Substitutions in an antibody Fv against a PemK/MazF family toxin

The target is a bacterial PemK/MazF family toxin of a type II toxin-antitoxin system.

Target sequence: MTTEPGQVYLVDLGLAAKIRPMVVVSRKDANAPRALAVCAPMTTASRGSRYEIPVGRPGFLREQSFVNLQGLQSIQYHELKRMIGRLPDKEMQEVRRGLEWVFGLAGAKA

Starting Fv, numbered sequentially along each chain: VH: QVQLVQSGAEVKKPGASVKVSCKASGYTFTDSYIHWVRQAPGQGLEWMGYINPEDGHTKYNEKFKGKATMTSDTSASTAYMELSSLRSDDTAVYYCARQEGFDINAFDYWGQGTTVTVSS VL: DIVMTQSPSTLSASVGDRVTITCKASQSVDTYLAWYQQKPGKAPKLLISDATSLASGVPSRFSGSGSGTEFTLTISSLQPDDFATYFCQQYKSSPDTFGQGTKLEIK

In silico complex, binder last:
Amino acid sequence: MTTEPGQVYLVDLGLAAKIRPMVVVSRKDANAPRALAVCAPMTTASRGSRYEIPVGRPGFLREQSFVNLQGLQSIQYHELKRMIGRLPDKEMQEVRRGLEWVFGLAGAKA
Amino acid sequence: QVQLVQSGAEVKKPGASVKVSCKASGYTFTDSYIHWVRQAPGQGLEWMGYINPEDGHTKYNEKFKGKATMTSDTSASTAYMELSSLRSDDTAVYYCARQEGFDINAFDYWGQGTTVTVSS
Amino acid sequence: DIVMTQSPSTLSASVGDRVTITCKASQSVDTYLAWYQQKPGKAPKLLISDATSLASGVPSRFSGSGSGTEFTLTISSLQPDDFATYFCQQYKSSPDTFGQGTKLEIK
């Protein structure tokens, strides 16, 4: 299995965890050393912070949505229940800019 | 086994209010939308709106704004719909229905329905 | 609002018959369409989601087809349990809307 950035999956993290949509933010790599994808959850609840990246209302969701970068985590491929859609490249550029800020990397913003 | 169990039938006079409950079991209540659908006697199905139990966010069919109020209690795994200022044309069966997950999808489980009768 | 129009409104058929019910949308709903079965005094039951996907526990004699504005529910060999009213639903655009229903009666 090879995931691509922008793919959105329903993710099941097991017994106590909520099933939720998460967007793949890690690069595509057919030779990845482990069966893991780095993902961020999508939410309709925004606190107006720089961690919540607005992505409009994707056609596979009912509501205006945000990618919550504070919820970034590593997801095993078997936890990816099904792909439900993909975020457009424009929104993924904003997600990537948000990640640069989250990690304190040099970018367009200090 | 997913189950939605609704409160019992109600008979009300015009001008009153009614609050219908929908208790969910067999799944994590905050993982799904709960929709409300009405069916007047001998009529088809009419979508009223939904609630997201995770955060309480709602969306209403414009026709029912001001008439219906949808809430939930996550500790009780229960959704509620209150109808205000009842009129005789509010007489119907009211269903709650689950949409699994938060992706746009159909309603896979339904409550048994609650008959609300409004008569003078 | 997207208007969903079903045809026929009433259908008489015998056990073993192949039955087709059509649902037309006033504008494209892509594949965001479901079919439900409802028996008198009972809640609707999901049969088909996403125009063609059979719901869990639904017999394989039920199938759905179509996209855009025209959709079909087919029952390949009618069984006694299949006499009911059938509704289509679009969920592409708010508000969700249902067809007026097709009553399938025993001949």
């Amino acid at each position: 299995m090879t995931t691509e950035p922008g793919q959105v999956y329903l993710v099941d993290l097991g017994l106590a965890a909520k099933i939720r949509p998460m967007v793949v933010v890690s690069r595509k790599d057919a030779n990845a050393p482990r069966a893991l994808a780095v993902c961020a959850p999508m939410t309709t609840a925004s606190r107006g912070s720089r961690y919540e990246i607005p992505v409009g209302r994707p056609g596979f969701l009912r509501e205006q949505s945000f990618v919550n970068l504070q919820g970034l985590q590593s997801i095993q491929y078997h936890e990816l229940k099904r792909m439900i859609g993909r975020l457009p490249d424009k929104e993924m550029q904003e997600v990537r800019r948000g990640l640069e800020w989250v990690f304190g990397l040099a970018g367009a913003k200090a | 086994q997913v189950q939605l169990v609704q409160s019992g039938a109600e008979v009300k006079k015009p001008g009153a209010s009614v609050k219908v409950s929908c208790k969910a079991s067999g799944y994590t209540f905050t993982d799904s939308y709960i929709h409300w659908v009405r069916q007047a006697p001998g009529q088809g199905l009419e979508w009223m709106g939904y609630i997201n139990p995770e955060d309480g966010h709602t969306k209403y069919n414009e026709k029912f704004k001001g008439k219906a109020t949808m809430t939930s209690d996550t500790s009780a795994s229960t959704a509620y719909m209150e109808l205000s200022s009842l009129r005789s044309d509010d007489t119907a069966v009211y269903y709650c229905a689950r949409q699994e997950g938060f992706d746009i999808n159909a309603f896979d489980y339904w409550g048994q329905g609650t008959t609300v009768t409004v008569s003078s | 609002d997207i208007v969903m129009t079903q045809s026929p409104s009433t259908l008489s058929a015998s056990v073993g018959d192949r039955v087709t019910i059509t649902c037309k949308a006033s504008q494209s709903v892509d594949t965001y369409l479901a079919w439900y079965q409802q028996k008198p005094g009972k809640a609707p039951k999901l049969l088909i989601s996403d125009a063609t996907s059979l719901a869990s526990g639904v017999p394989s004699r039920f199938s759905g087809s179509g996209s855009g504005t025209e959709f079909t529910l087919t029952i390949s060999s009618l069984q006694p349990d299949d006499f009911a009213t059938y509704f289509c639903q679009q969920y592409k655009s708010s508000p969700d809307t249902f067809g007026q229903g097709t009553k399938l009666e025993i001949k």

All outcomes here are judgments computed from predicted structures, and neither structures nor outcomes have been measured.

Heavy I104E, made with the starting Fv as the template, is predicted to destabilize the complex severely. Heavy Ile104 lies against target Phe60 and Arg62 and shares a backbone hydrogen bond with Phe60. The mutant cannot be placed reliably, but burying a carboxylate beside the phenyl ring is a plausible cost.

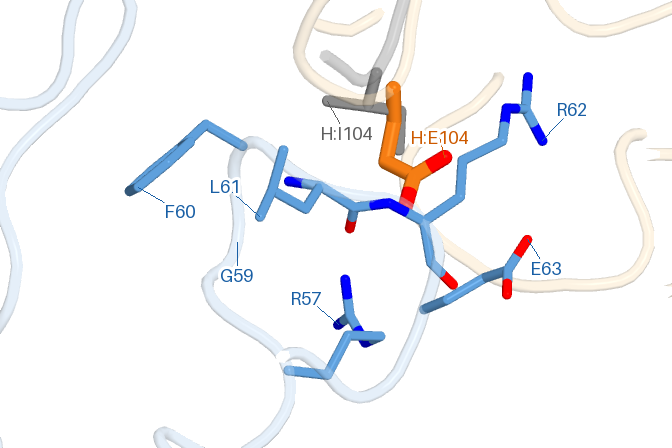
Heavy I104E is laid onto the template's pose near target Phe60 and Arg62, with the old side chain gray, the new one orange and the target blue. Dashes in these pictures mark polar contacts in a single prediction; a bond that most other predictions lack is treated as absent in the text.

Together, heavy E100D and light Y32L are predicted to destabilize the complex greatly. Heavy Glu100 has no persistent target contact, whereas light Tyr32 hydrogen-bonds to the backbone of target Gly59. A leucine side chain cannot make that bond, although the pairing leaves the blame unassigned.

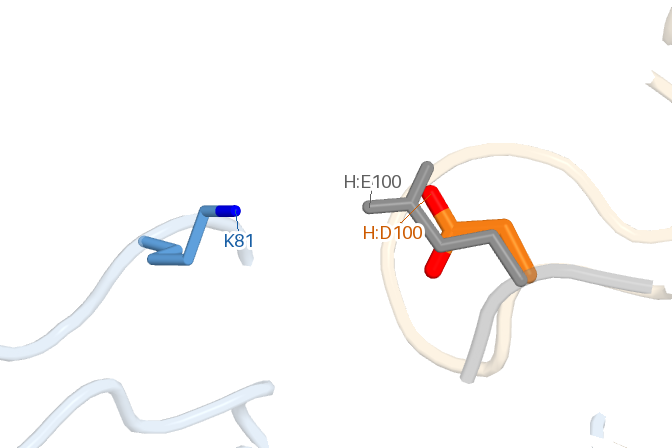
Heavy E100D is laid onto the template's pose, with target Lys81.

For heavy Y50N, the prediction is a strongly destabilized complex. Heavy Tyr50 rests against target Arg62 and Glu63 and hydrogen-bonds to the latter. No dependable structure emerges, but asparagine is probably too short for either role.

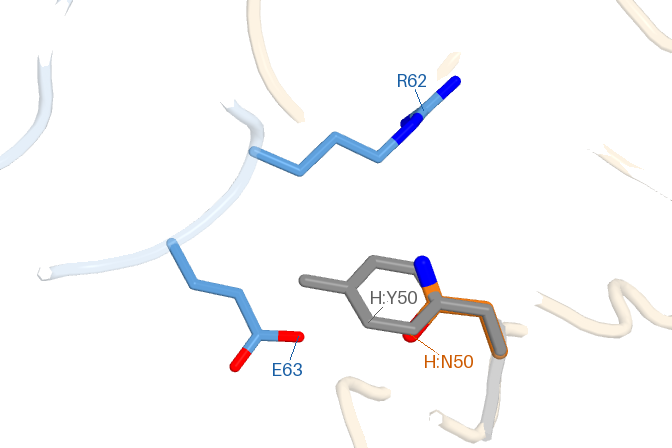
Heavy Y50N is overlaid on the template's pose beside target Arg62 and Glu63.

Heavy Y50F is predicted to destabilize the complex, though less than asparagine does. Phenylalanine keeps the ring but lacks the hydroxyl that bonds to target Glu63. Its placement is uncertain, yet the comparison suggests that ring and hydroxyl both contribute in this template.

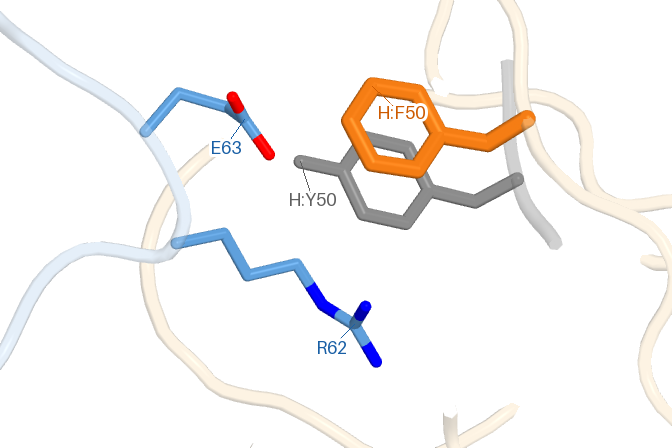
Heavy Y50F is shown with target Arg62 and Glu63.

The heavy H57A substitution is predicted to destabilize the complex. Heavy His57 touches target Glu63 and hydrogen-bonds to it. A methyl group offers a carboxylate no donor, which may explain the loss, though the mutant's binding mode is unresolved.

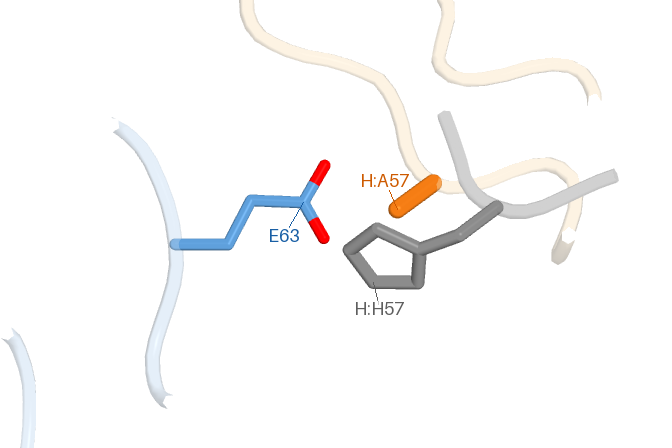
Heavy H57A is shown with target Glu63.

Combining heavy Q99Y and D103V is predicted to destabilize the complex sharply. Heavy Gln99 hydrogen-bonds to target Arg62, while heavy Asp103 forms a salt bridge with target Arg82 and touches Ile84. Crowding at one arginine or loss of charge at the other could be responsible, and there is no reliable model to decide.

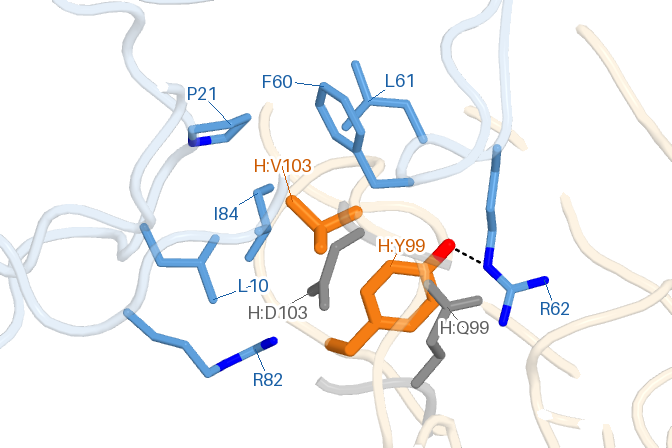
Heavy Q99Y and D103V appear with target Arg62, Arg82 and Ile84.

Heavy I104L leaves predicted stability essentially unchanged. Leucine preserves the backbone bond to target Phe60 and the packing against Phe60 and Arg62, and also reaches Leu61. The site apparently accepts either branching pattern, and the template retains isoleucine.

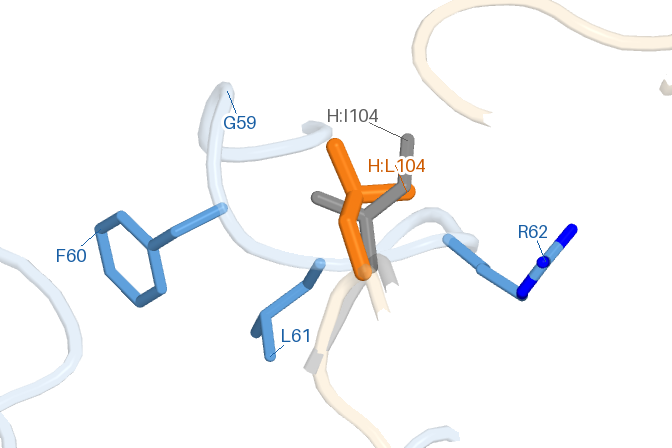
Heavy I104L appears with target Phe60, Leu61 and Arg62.

Light S94E is predicted to stabilize the complex. Where serine makes no lasting contact, glutamate forms a salt bridge with target Arg62, which already pairs with light Asp96. A guanidinium group can engage more than one carboxylate, and this probably accounts for the gain. Elsewhere, heavy Asp31 trades a backbone hydrogen bond at target Ile19 for a salt bridge with Lys18, heavy Asn52 bonds to target Glu63, and heavy Asp55 comes close to that same acid. This mutant becomes the template.

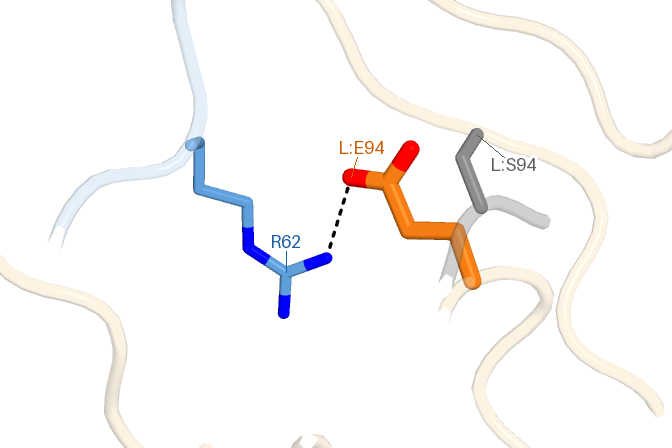
Light S94E is shown with target Arg62.

Heavy D103F with light E94P is predicted to destabilize the complex. Phenylalanine keeps the aspartate's contact with target Leu10 but gives up Ile84 and the salt bridge to Arg82, which light Asp50 takes over. Proline removes a salt bridge to target Arg62. With both changes present, the ring cannot be judged separately.

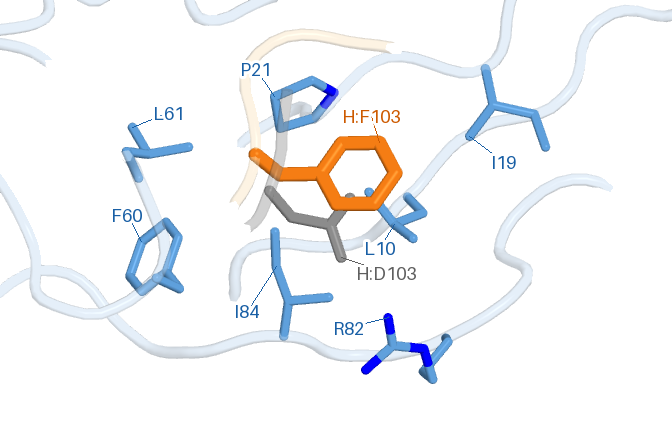
Heavy D103F appears among target Leu10, Pro21, Arg82 and Ile84.

With heavy Y33H and light E94D, a large destabilization is predicted. Heavy Tyr33 lies against target Arg62 and Glu63 and hydrogen-bonds to Glu63, while light Glu94 pairs with Arg62. Both replacements are shorter and may fail to reach their partners, but the mutant has no trustworthy pose to confirm this.

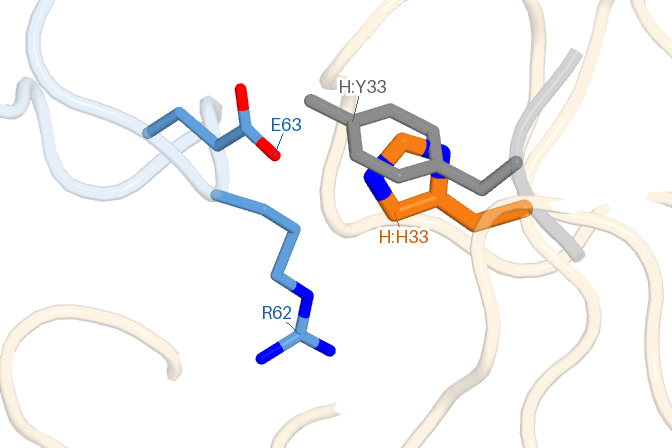
Heavy Y33H is drawn beside target Arg62 and Glu63.

Heavy D103Y together with heavy I104L is predicted to stabilize the complex. Tyrosine forgoes the salt bridge to target Arg82 and the contact with Ile84, settling on nonpolar Leu10 and Pro21, while leucine again adds target Leu61. Since I104L alone is neutral in the starting Fv, the tyrosine is the likelier source of the gain, which comes despite heavy Glu54 losing salt bridges to target Lys18 and Arg20. Both substitutions enter the template.

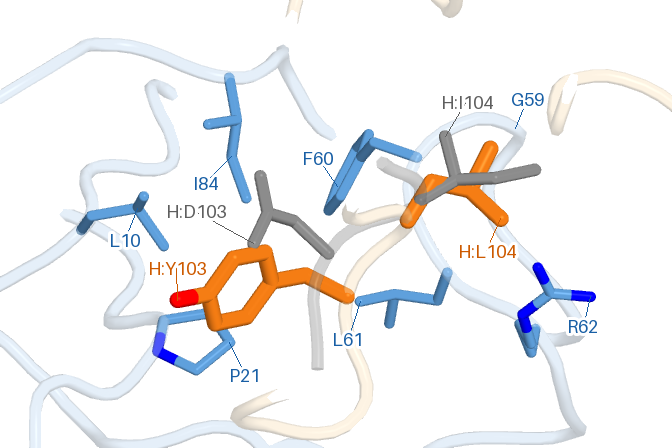
Heavy D103Y and I104L appear with target Leu10, Pro21, Phe60 and Leu61.

The pair heavy L104E and light D96Y is predicted to destabilize the complex severely. One puts charge where leucine meets target Phe60 and Leu61, and the other removes an acidic partner of target Arg62. The mutant cannot be positioned with confidence. Glutamate at heavy 104 is damaging by itself in the starting Fv, so the cost of the light substitution remains unknown.

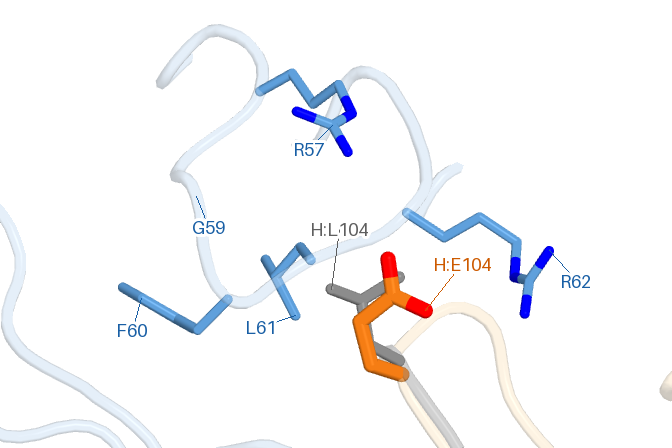
Heavy L104E is drawn with target Phe60, Leu61 and Arg62.

Heavy F102W is predicted to destabilize the complex. Both rings contact target Pro21, Met42, Thr43, Thr44 and Leu61, but the mutant loses a backbone hydrogen bond with target Arg62. The larger indole may fit only by displacing the main chain.

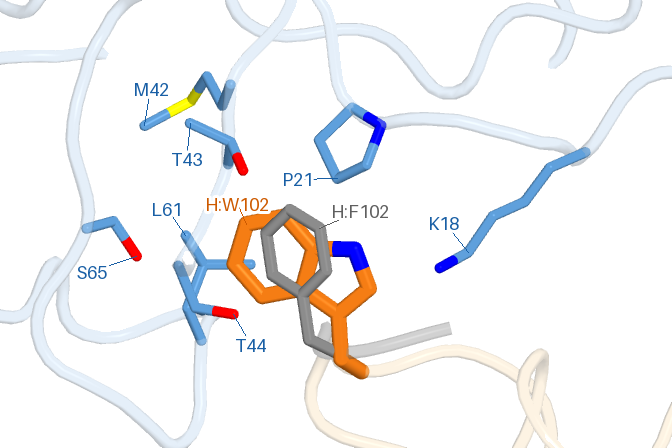
Heavy F102W appears among target Pro21, Met42, Thr43, Thr44 and Leu61.

On its own, light E94P is predicted to destabilize the complex. The salt bridge to target Arg62 disappears, and proline offers no steady contact in return. Both serine and proline thus trail glutamate, which points to the charge pair and suggests that proline could explain the earlier loss alongside heavy D103F.

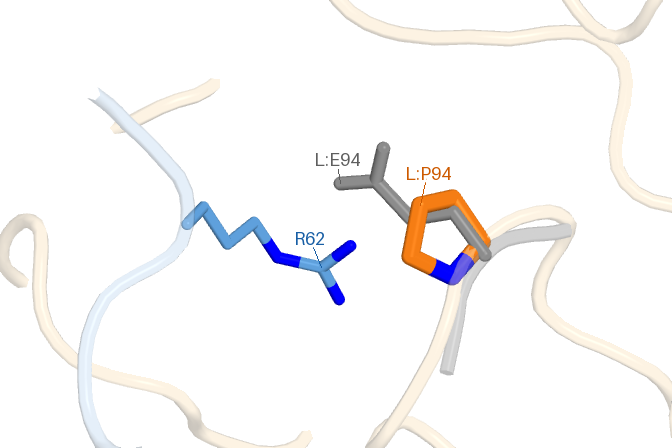
Light E94P is drawn with target Arg62.

For heavy Y103R, the predicted effect is destabilizing. Arginine touches target Leu10 and Ile84 but leaves Pro21 and brings its positive charge near Arg82. Repulsion and the loss of ring packing are both reasonable explanations.

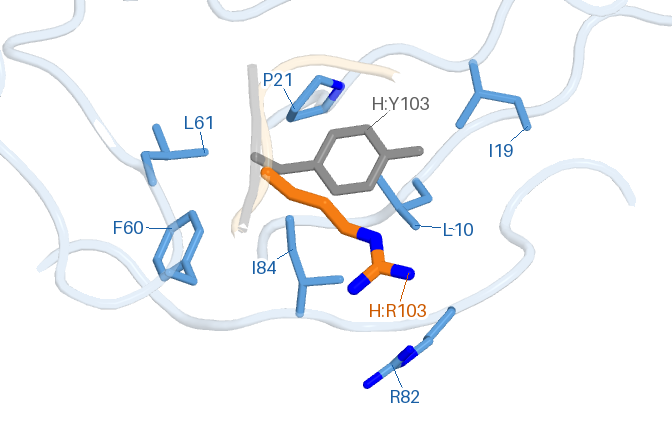
Heavy Y103R is shown among target Leu10, Pro21, Arg82 and Ile84.

Heavy L104F is predicted to be roughly neutral. The ring covers target Phe60, Leu61 and Arg62 as leucine does, although the backbone bond to Phe60 and some contacts elsewhere are lost. Its larger nonpolar surface may compensate. Leucine stays in the template.

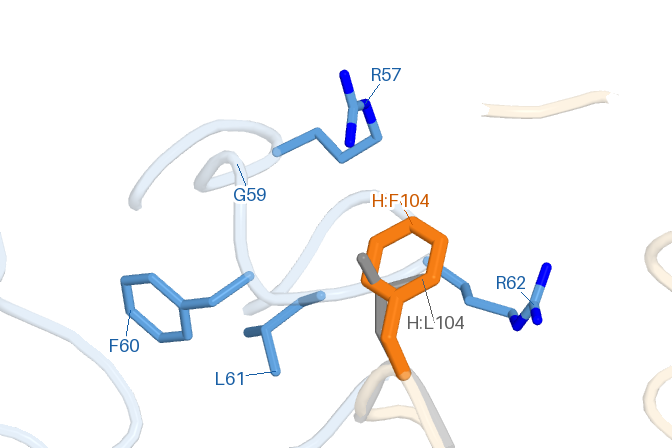
Heavy L104F is shown with target Phe60, Leu61 and Arg62.

Introducing heavy D31R and L104Q is predicted to destabilize the complex. Heavy Arg31 still touches target Lys18, but loses the salt bridge and sits near the like charge of target Arg20. Heavy Gln104 keeps the backbone bond and hydrogen-bonds to target Arg62, yet sets a polar side chain against Phe60 and Leu61. Either change could be costly.

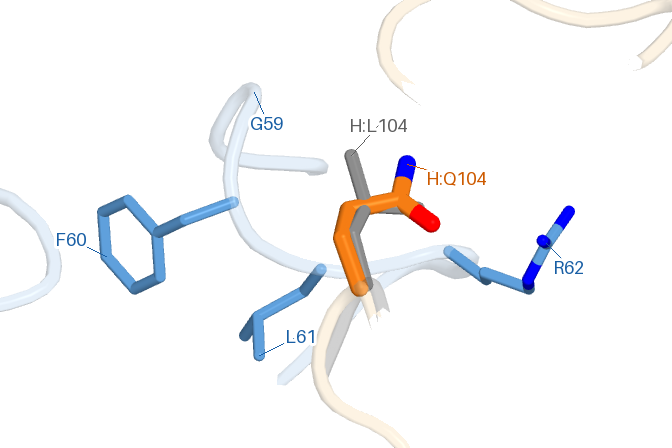
Heavy L104Q appears beside target Phe60, Leu61 and Arg62.

Heavy D55T is predicted to stabilize the complex. Aspartate lies close to the negative charge of target Glu63, whereas neutral threonine rests against target Ala45. Relief of repulsion and the new contact probably outweigh the loss of packing between heavy His57 and target Glu63. The substitution is kept.

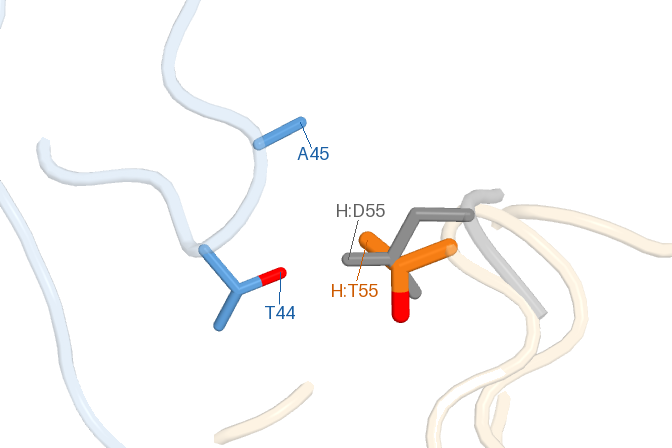
Heavy D55T is shown with target Thr44 and Ala45.

The best design of the series carries heavy D55T, D103Y and I104L with light S94E, and its complex is predicted to be far more stable than that of the starting Fv.

Final sequence: VH: QVQLVQSGAEVKKPGASVKVSCKASGYTFTDSYIHWVRQAPGQGLEWMGYINPETGHTKYNEKFKGKATMTSDTSASTAYMELSSLRSDDTAVYYCARQEGFYLNAFDYWGQGTTVTVSS VL: DIVMTQSPSTLSASVGDRVTITCKASQSVDTYLAWYQQKPGKAPKLLISDATSLASGVPSRFSGSGSGTEFTLTISSLQPDDFATYFCQQYKSEPDTFGQGTKLEIK

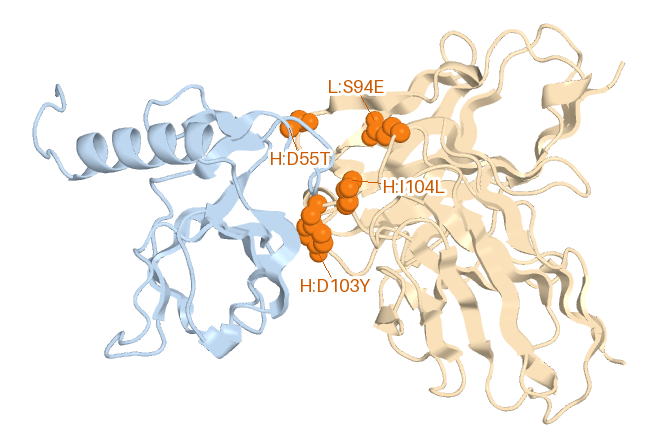
The whole final complex is shown with the target pale blue, the binder pale orange and side chains that differ from the start as orange spheres.

The predictions favor a binder that surrounds target Arg62 and Glu63. Light Glu94 and Asp96 supply carboxylates to the arginine, heavy Gln99 hydrogen-bonds to it, and the rings of heavy Tyr33, His35 and Tyr50 lie against it. Target Glu63 is best served by hydrogen-bond donors, here heavy Tyr33, Asn52 and His57, with a neutral residue at heavy 55. Heavy Asp31 and light Asp50 pair with target Lys18 and Arg82, respectively.

In the third heavy-chain binding loop, the predictions favor phenylalanine at 102, tyrosine at 103 over target Leu10 and Pro21, and a hydrophobic residue at 104 against target Phe60, where isoleucine, leucine and phenylalanine fare similarly. They argue against an acid at heavy 55 or 104, arginine at heavy 103, tryptophan at heavy 102, and stripping away the polar partners of target Arg62 and Glu63.